# Interface edits in a minibinder against a DUF427 domain-containing protein

The starting design is an 89-residue minibinder that sits mainly against the loops of its target, a DUF427 domain-containing protein.

Target sequence: MPVAKWNGTVLAKSDTYETVEGNIYFPPDSLVREHFKPSATHTTCPWKGEASYYSVEVDGKTNADAAWYYPEPKPAASNIQGHVAFWKGVTVER

Starting binder sequence: GGFFMYVNPDLSDESVEEIALKVSQLFQKNPDENEKIFEHKGKTYLAIRTKKYDEESEYEENNYYYIIEVYLLKDSGEWLLILKWKKLP

Predicted structure:
Amino acid sequence: MPVAKWNGTVLAKSDTYETVEGNIYFPPDSLVREHFKPSATHTTCPWKGEASYYSVEVDGKTNADAAWYYPEPKPAASNIQGHVAFWKGVTVER
Amino acid sequence: GGFFMYVNPDLSDESVEEIALKVSQLFQKNPDENEKIFEHKGKTYLAIRTKKYDEESEYEENNYYYIIEVYLLKDSGEWLLILKWKKLP
Repeated sequence: MPVAKWNGTVLAKSDTYETVEGNIYFPPDSLVREHFKPSATHTTCPWKGEASYYSVEVDGKTNADAAWYYPEPKPAASNIQGHVAFWKGVTVER
Repeated sequence: GGFFMYVNPDLSDESVEEIALKVSQLFQKNPDENEKIFEHKGKTYLAIRTKKYDEESEYEENNYYYIIEVYLLKDSGEWLLILKWKKLP
């Protein structure tokens, strides 16, 4: 069961997930929401569409833009709509 | 995530999307390869991916990205760069 952690704190945990390009995408209902803050950062993937970001906050510390998701993905990425993936020091155990 | 570094101006948005998806599928099926030749709609392409570390990140884990380059094989036998983008993890 995939588990995302930062600074010893679980950010997401789910037996239901997608894997795209080697990244685990967690369902939106698996997030521990108090640790996620909206970000104005956006990037564009040629085939997934526009990514939005969360910053992760744990114990008063912030990891800026450490999570991304596609709110309106292009058709080939429709299976990960709203699912969240992690980088920048967030560990994901499989 | 990612963003475009170069798109050949003669490519439609639909062609860019189709080619980029094909390249993603090829590297997912062949995770140990960094170069793939493929055909799409009667044309021959070369995809090259290069792993880069994000030196601006303060974290060592999951701090890399790829540069993806796609070349079209011209009738002359030369490779023409048509797409280049930064693929975040």

All structures and binding outcomes here are predicted, and none is measured.

The binder's first helix lies across the target loop bearing P46 and W47, covering it with A20, L21 and S24. On the same helix, E17 forms a salt bridge with target K74, while S24 and Q28 hydrogen-bond to target E21. Binder F4 and W85 also meet target P46. At a second patch, binder N62, L88 and P89 gather around target W87, and the backbones of binder E61 and N62 pair with target G89 and K88.

Each mutant is built on the running best and compared with it. Edited residues always belong to the binder.

## L21→H and S24→K

In the first helix, L21 rests against target W47 and A76, and S24 hydrogen-bonds to target E21 and W47. The double mutant is expected to be a far weaker binder and is set aside. It cannot be placed reliably on the target. Lost hydrophobic contact or crowding by the long lysine could each be responsible.

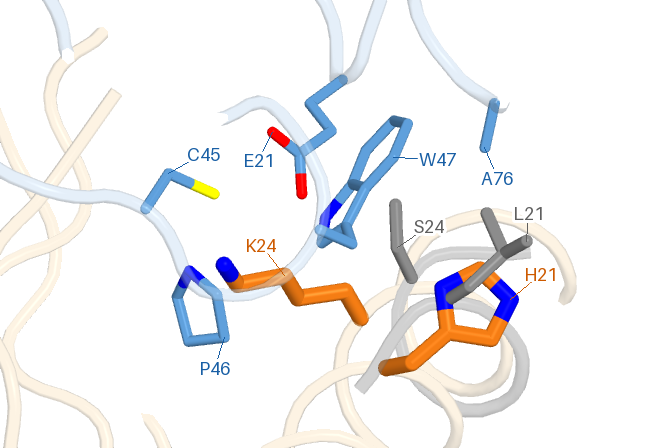
S24→K and L21→H near target E21, W47 and A76, with old side chains gray, new ones orange and target residues blue. Throughout, dashed lines are the polar contacts of just the one model drawn; the discussion ignores those that don't recur across predictions.

## F4→W

F4, in the N-terminal loop, leans on target P46. With tryptophan there, the modelled interaction is about as strong, and the start remains the running best. W4 keeps the proline contact. The binder's tail gains contacts with target T43 and W68, while its G1, G2 and E61 lose backbone hydrogen bonds, so the changes may cancel.

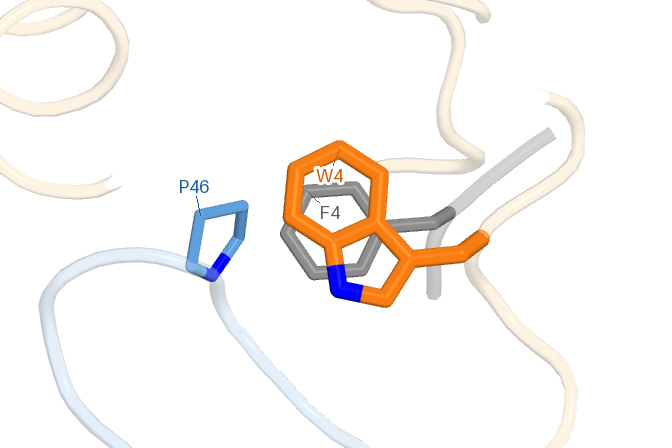
F4→W beside target P46.

## G1→W and S24→F

The backbone of the terminal G1 hydrogen-bonds to target Y70, and S24 sits against target E21 and W47. Making both aromatic is expected to hurt badly, and neither edit is kept. No dependable binding mode emerges. Phenylalanine cannot make the serine's hydrogen bonds and may not fit its space, though the tryptophan could also contribute.

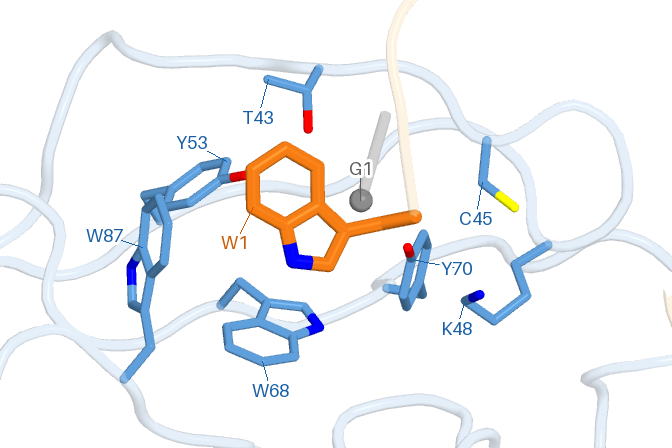
G1→W among target residues including T43, Y53, W68 and Y70.

## L21→A and Y59→F

L21 covers target W47 and A76, while the loop residue Y59 lies against target W6, N63, K88 and G89. This mutant ranks far lower and is dropped. Its position on the target is uncertain. Alanine plausibly leaves target W47 poorly covered, but that effect cannot be separated from removal of the tyrosine hydroxyl.

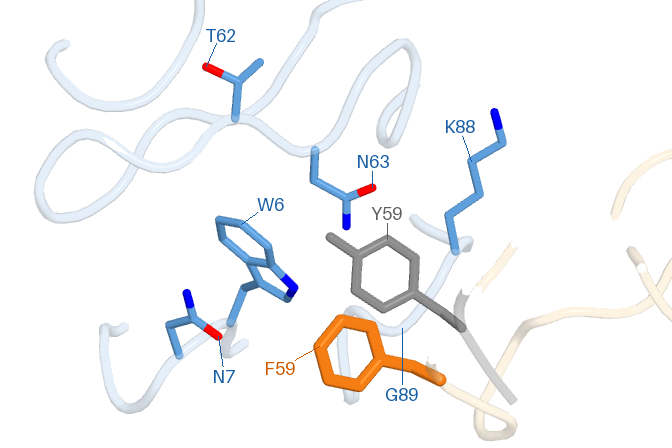
Y59→F with target W6, N63, K88 and G89.

## F4→P

Here proline replaces the loop phenylalanine that meets target P46. The modelled interaction gets stronger, and the mutant becomes the running best.

P4 itself makes no consistent contact, but binder M5 now reaches target T44 and P46, and binder Y65 meets target W87. In exchange, binder L21 leaves target A76, and binder Q28 and K87 lose their polar links to target E21. Proline restricts the backbone, so the gain may come from a rearranged loop.

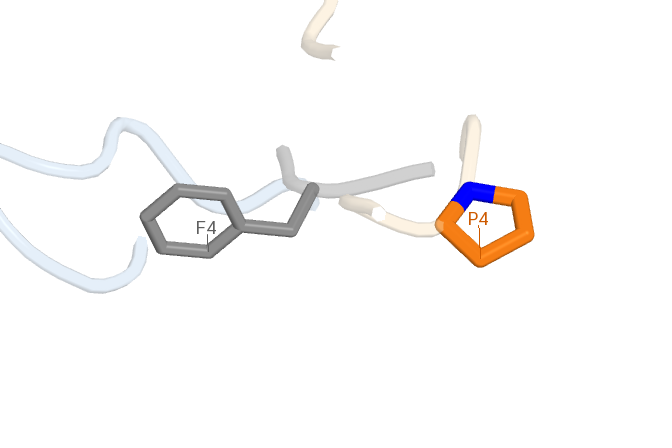
F4→P, with the old binder laid onto the new pose and no target residue near enough to draw.

## E17→D and A20→R

In the running best, the helix residue E17 pairs with target K74, and A20 is tucked against target P46 and W47. The edits together are expected to hurt greatly and are discarded. The prediction settles on no clear arrangement. Arginine is probably too large for the alanine's place, and the shorter aspartate may struggle to reach the lysine.

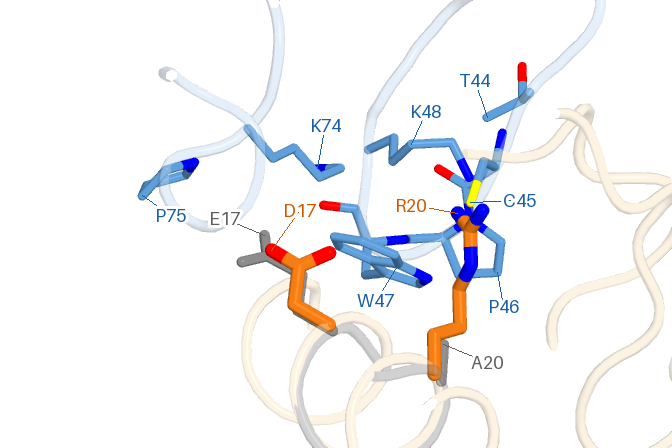
E17→D and A20→R, laid onto the earlier pose, near target P46, W47 and K74.

## G2→T and A20→F

G2, in the N-terminal loop, only grazes target T43, whereas A20 sits close to target P46 and W47. A much weaker binder is expected, so the running best stands. Again there is no trustworthy pose. A second bulky replacement at position 20 suggests limited room, although threonine may also restrict a loop that needs glycine's flexibility.

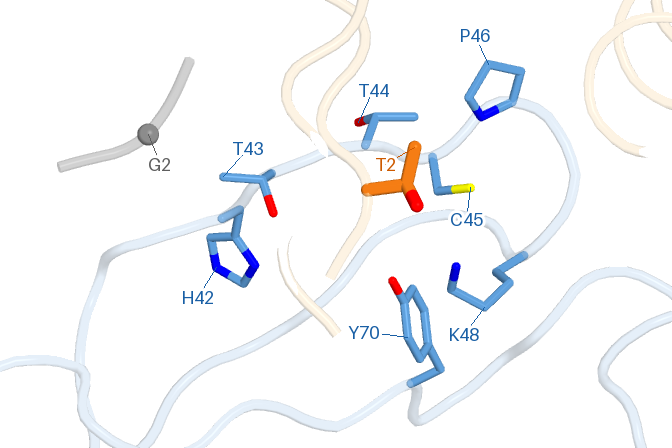
G2→T, laid onto the earlier pose, near target T43, T44 and P46.

## S24→L

S24 offers its hydroxyl to target E21 and lies against target W47. With leucine as the only edit, the design ranks far lower and is not retained. L24 still touches the tryptophan but cannot make the hydrogen bond. Binder A20, Q28 and W85 also lose contact with target W47, E21 and C45, respectively. A small polar residue seems to let the helix sit close.

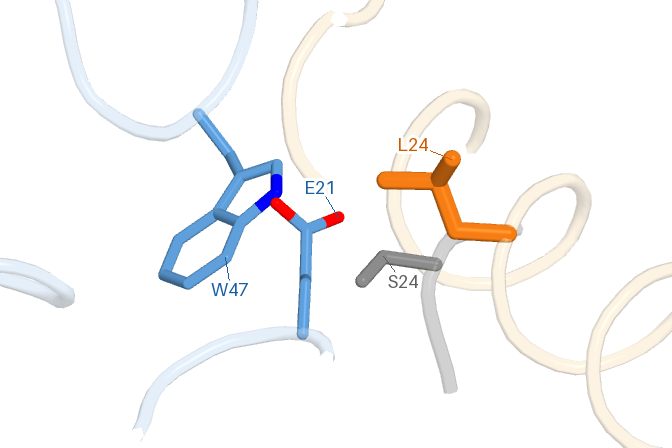
S24→L beside target E21 and W47.

## E17→S and Y59→D

E17 supplies the salt bridge to target K74, and Y59 spans target W6, N63, K88 and G89. The modelled interaction gets much weaker, and both edits are dropped.

S17 hydrogen-bonds to target K74 and the P46 backbone, and D59 to the backbone of target K88. Binder F3 and L21 gain contacts, but M5 loses its own, and E61 no longer pairs with target G89. The new bonds apparently do not repay the lost charge pairing and packing.

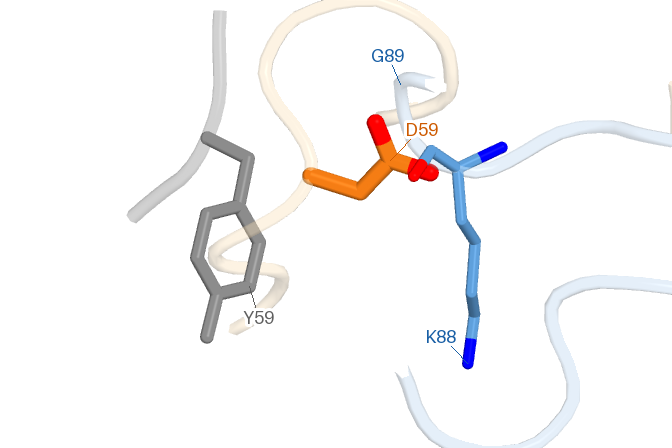
Y59→D near target K88 and G89, with the old binder laid onto the new pose.

## E17→L and L88→V

E17 faces target K74, while L88, in the C-terminal tail, nestles among target Y53, W68 and W87. This mutant is expected to be a weaker binder and is not kept. L17 only brushes target P46, W47 and K74, and V88 holds target W68 and W87 but misses Y53. Loss of the salt bridge is a likely cost, though the edits are not separated.

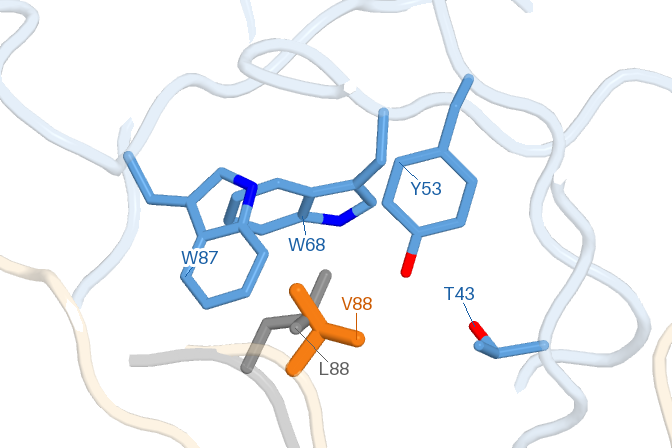
L88→V with target T43, Y53, W68 and W87.

## L21→V and Y65→I

L21 contacts target W47, and Y65, on the fourth strand, contacts target W87. The pair ranks lower, leaving the running best unchanged. Both new side chains still reach their tryptophans, while binder W85 loses target C45. The smaller, β-branched residues may cover the rings less well, but the contacts offer only a partial explanation.

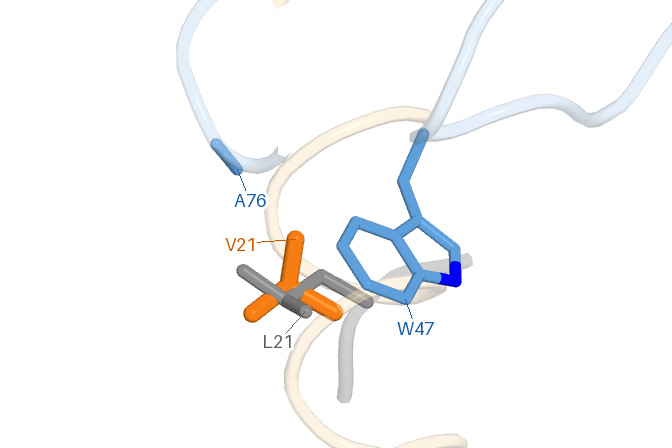
L21→V beside target W47 and A76.

## D13→E and K86→M

Neither D13, in the first helix, nor K86, on the fifth strand, touches the target consistently. The mutant is expected to be a far stronger binder, and both edits join F4→P in the running best. M86 now lies against target T43, while E13 still lacks a stable partner. Replacing a charge with a flexible hydrophobic chain may improve the interface edge, but this modest new contact does not clearly account for so large a gain, and neither edit can be credited alone.

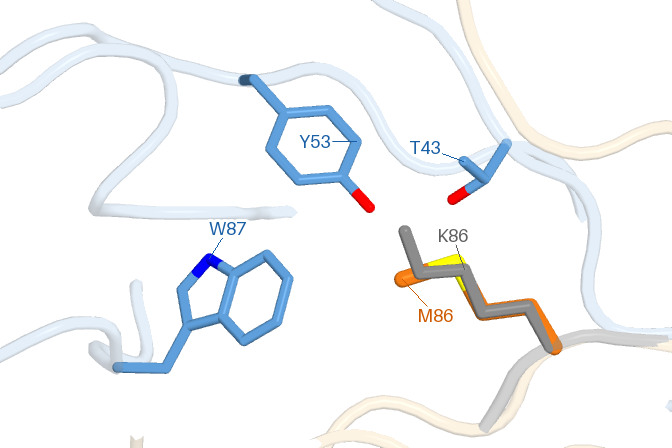
K86→M near target T43, Y53 and W87.

## P89→W

The binder's last residue, P89, rests on target W68 and W87. Tryptophan here is expected to hurt severely and is rejected. W89 keeps only target W87, and the binder shifts. Its first residues gain contacts, but M5 leaves target T44 and P46, and E61 loses its backbone bond to target G89. The large ring probably cannot fit where the compact proline does.

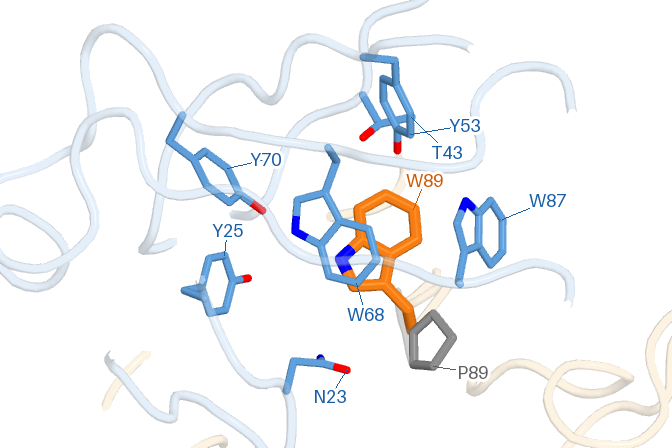
P89→W among target residues including N23, Y53, W68 and W87.

## F3→Q and P89→W

F3, in the N-terminal loop, makes only slight contact with target T43, and P89 sits against target W68 and W87. The combination ranks far lower and is not carried forward. Q3 finds no lasting partner, and W89 merely skims target E21, N23 and F86. Since P89→W alone fares badly, it is probably enough to explain the result.

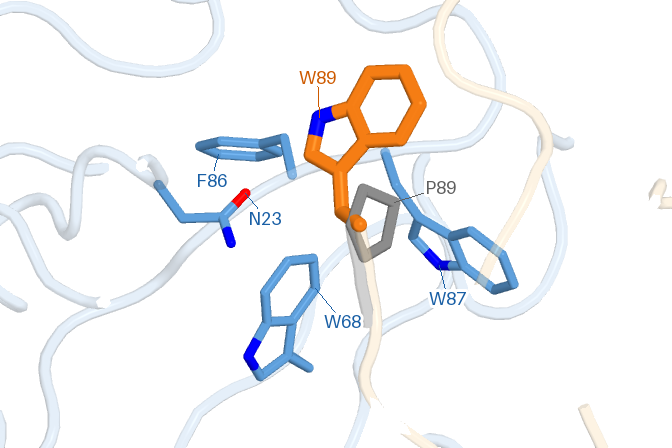
P89→W with target N23, W68, F86 and W87.

## Y59→N and L88→P

Y59 lies across target W6, N63, K88 and G89, and L88 meets target Y53, W68 and W87. The modelled interaction hardly changes, and the running best stays. N59 makes no persistent contact, and P88 retains only target W68. The contacts do not explain this tolerance. It does suggest that the edits at positions 17 and 21 mattered more in the earlier pairs involving Y59 or L88.

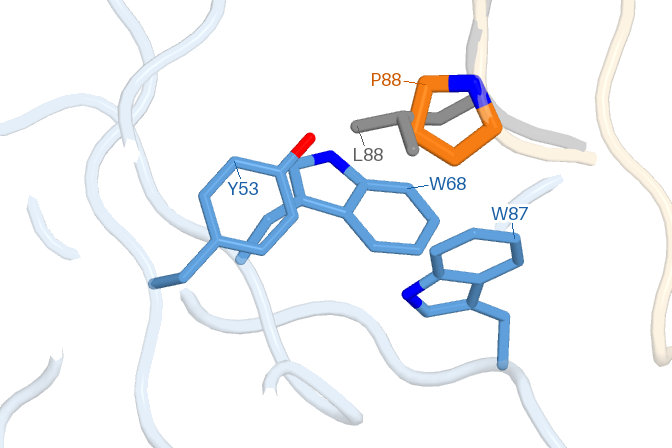
L88→P beside target Y53, W68 and W87.

## Q28→E

Q28, further along the first helix, touches target E21. The glutamate mutant ranks about the same and is not adopted. E28 keeps that contact despite bringing like charges together, perhaps because the carboxylates can turn toward solvent.

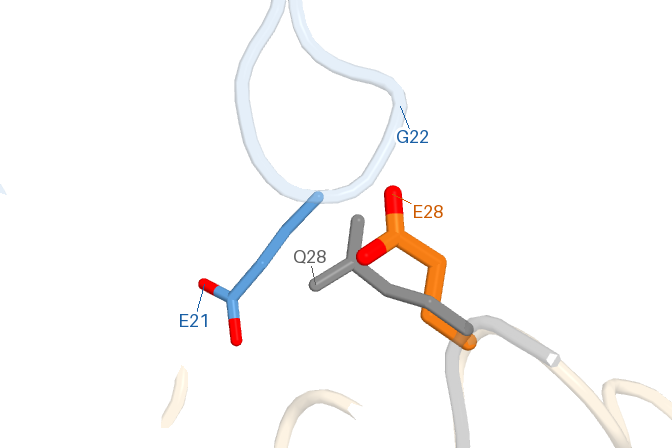
Q28→E near target E21 and G22.

## V16→M and A20→G

V16 just reaches target P46, and A20, a helical turn away, contacts target P46 and W47. These edits are expected to help, and the mutant becomes the running best. M16 now packs against the proline, while G20 makes only light contact with the same loop. The longer methionine may supply packing as glycine frees space, although their separate contributions are unknown.

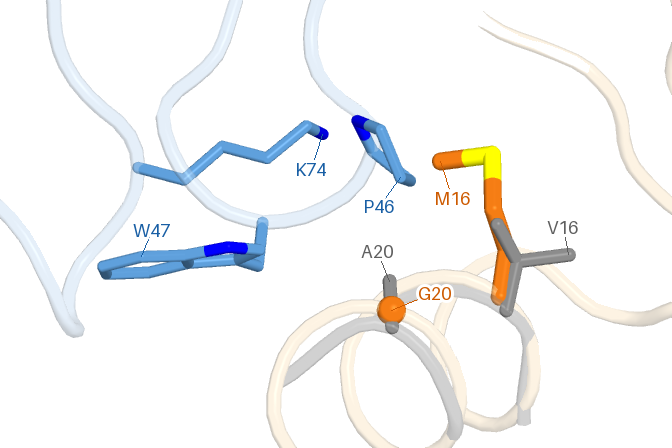
V16→M and A20→G with target P46, W47 and K74.

## Q28→H and S57→Y

Q28 lies against target E21, and the loop residue S57 has no regular target partner. Predicted binding is essentially unchanged, so neither edit is kept. H28 preserves the contact, Y57 gains none, and binder W85 loses target C45. Position 28 appears to accept varied polar side chains.

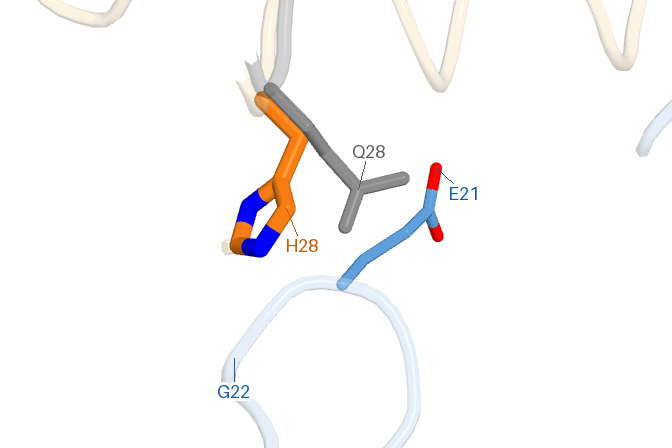
Q28→H near target E21 and G22.

## P4→D

In the current running best, P4 touches target T44 and P46. Aspartate is expected neither to help nor to hurt appreciably, and proline stays. D4 holds no consistent contact, so direct packing here seems dispensable. The earlier gain from F4→P may owe more to removing an aromatic side chain than to proline's rigidity.

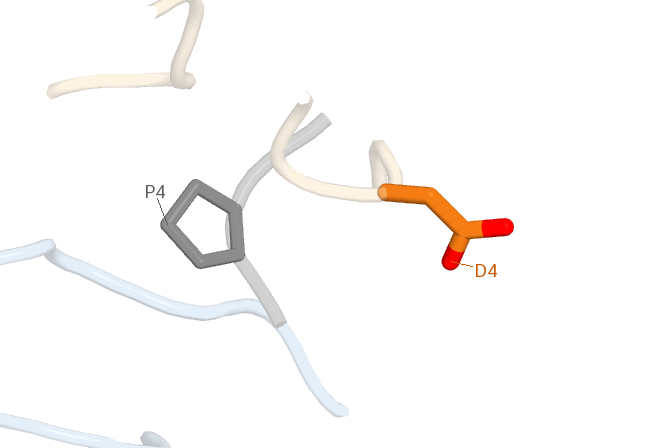
P4→D, with the old binder laid onto the new pose and no target residue near enough to draw.

## The final design and the target's preferences

The best design overall carries F4→P, D13→E, V16→M, A20→G and K86→M. It ranks far higher than the start, and its interface is predicted with confidence. In this complex, binder E13 joins E17 in pairing with target K74, and binder M86 lies against target W87.

Final binder sequence: GGFPMYVNPDLSEESMEEIGLKVSQLFQKNPDENEKIFEHKGKTYLAIRTKKYDEESEYEENNYYYIIEVYLLKDSGEWLLILKWMKLP

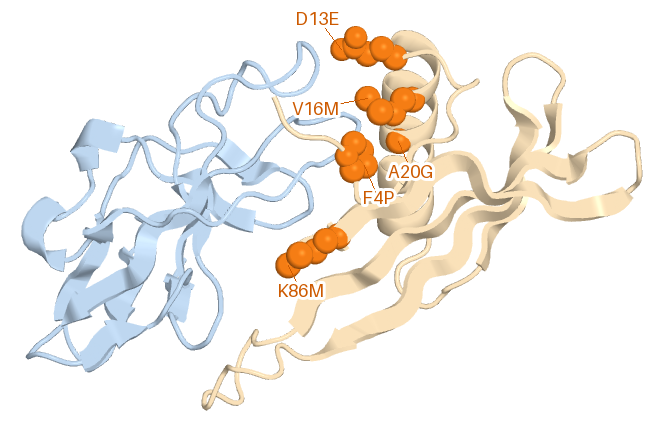
The final complex, with the target pale blue, the binder pale orange and side chains that differ from the start as orange spheres.

The predictions favor a binder that covers two hydrophobic patches closely. At target P46 and W47, they favor a helix with small residues at positions 20 and 24, flanked by longer hydrophobic ones such as M16 and L21, with W85 alongside. Serine at 24, which hydrogen-bonds to target E21, has the most direct support. Glutamate at 17, facing target K74, and leucine at 21 also appear preferred, although that evidence, like that for positions 16 and 20, comes from paired edits.

At target W68 and W87, the predictions favor a compact proline at binder position 89, accompanied by nonpolar surface from Y65, M86 and L88 and by backbone pairing with target K88 and G89. Binder positions 28, 59 and 88 appear to allow some variation, and position 4 does about as well with aspartate as with proline. The changes to avoid, on these predictions, are bulk at 20, 24 or 89, an aromatic residue at 4, a smaller or polar residue at 21, and loss of the glutamate at 17.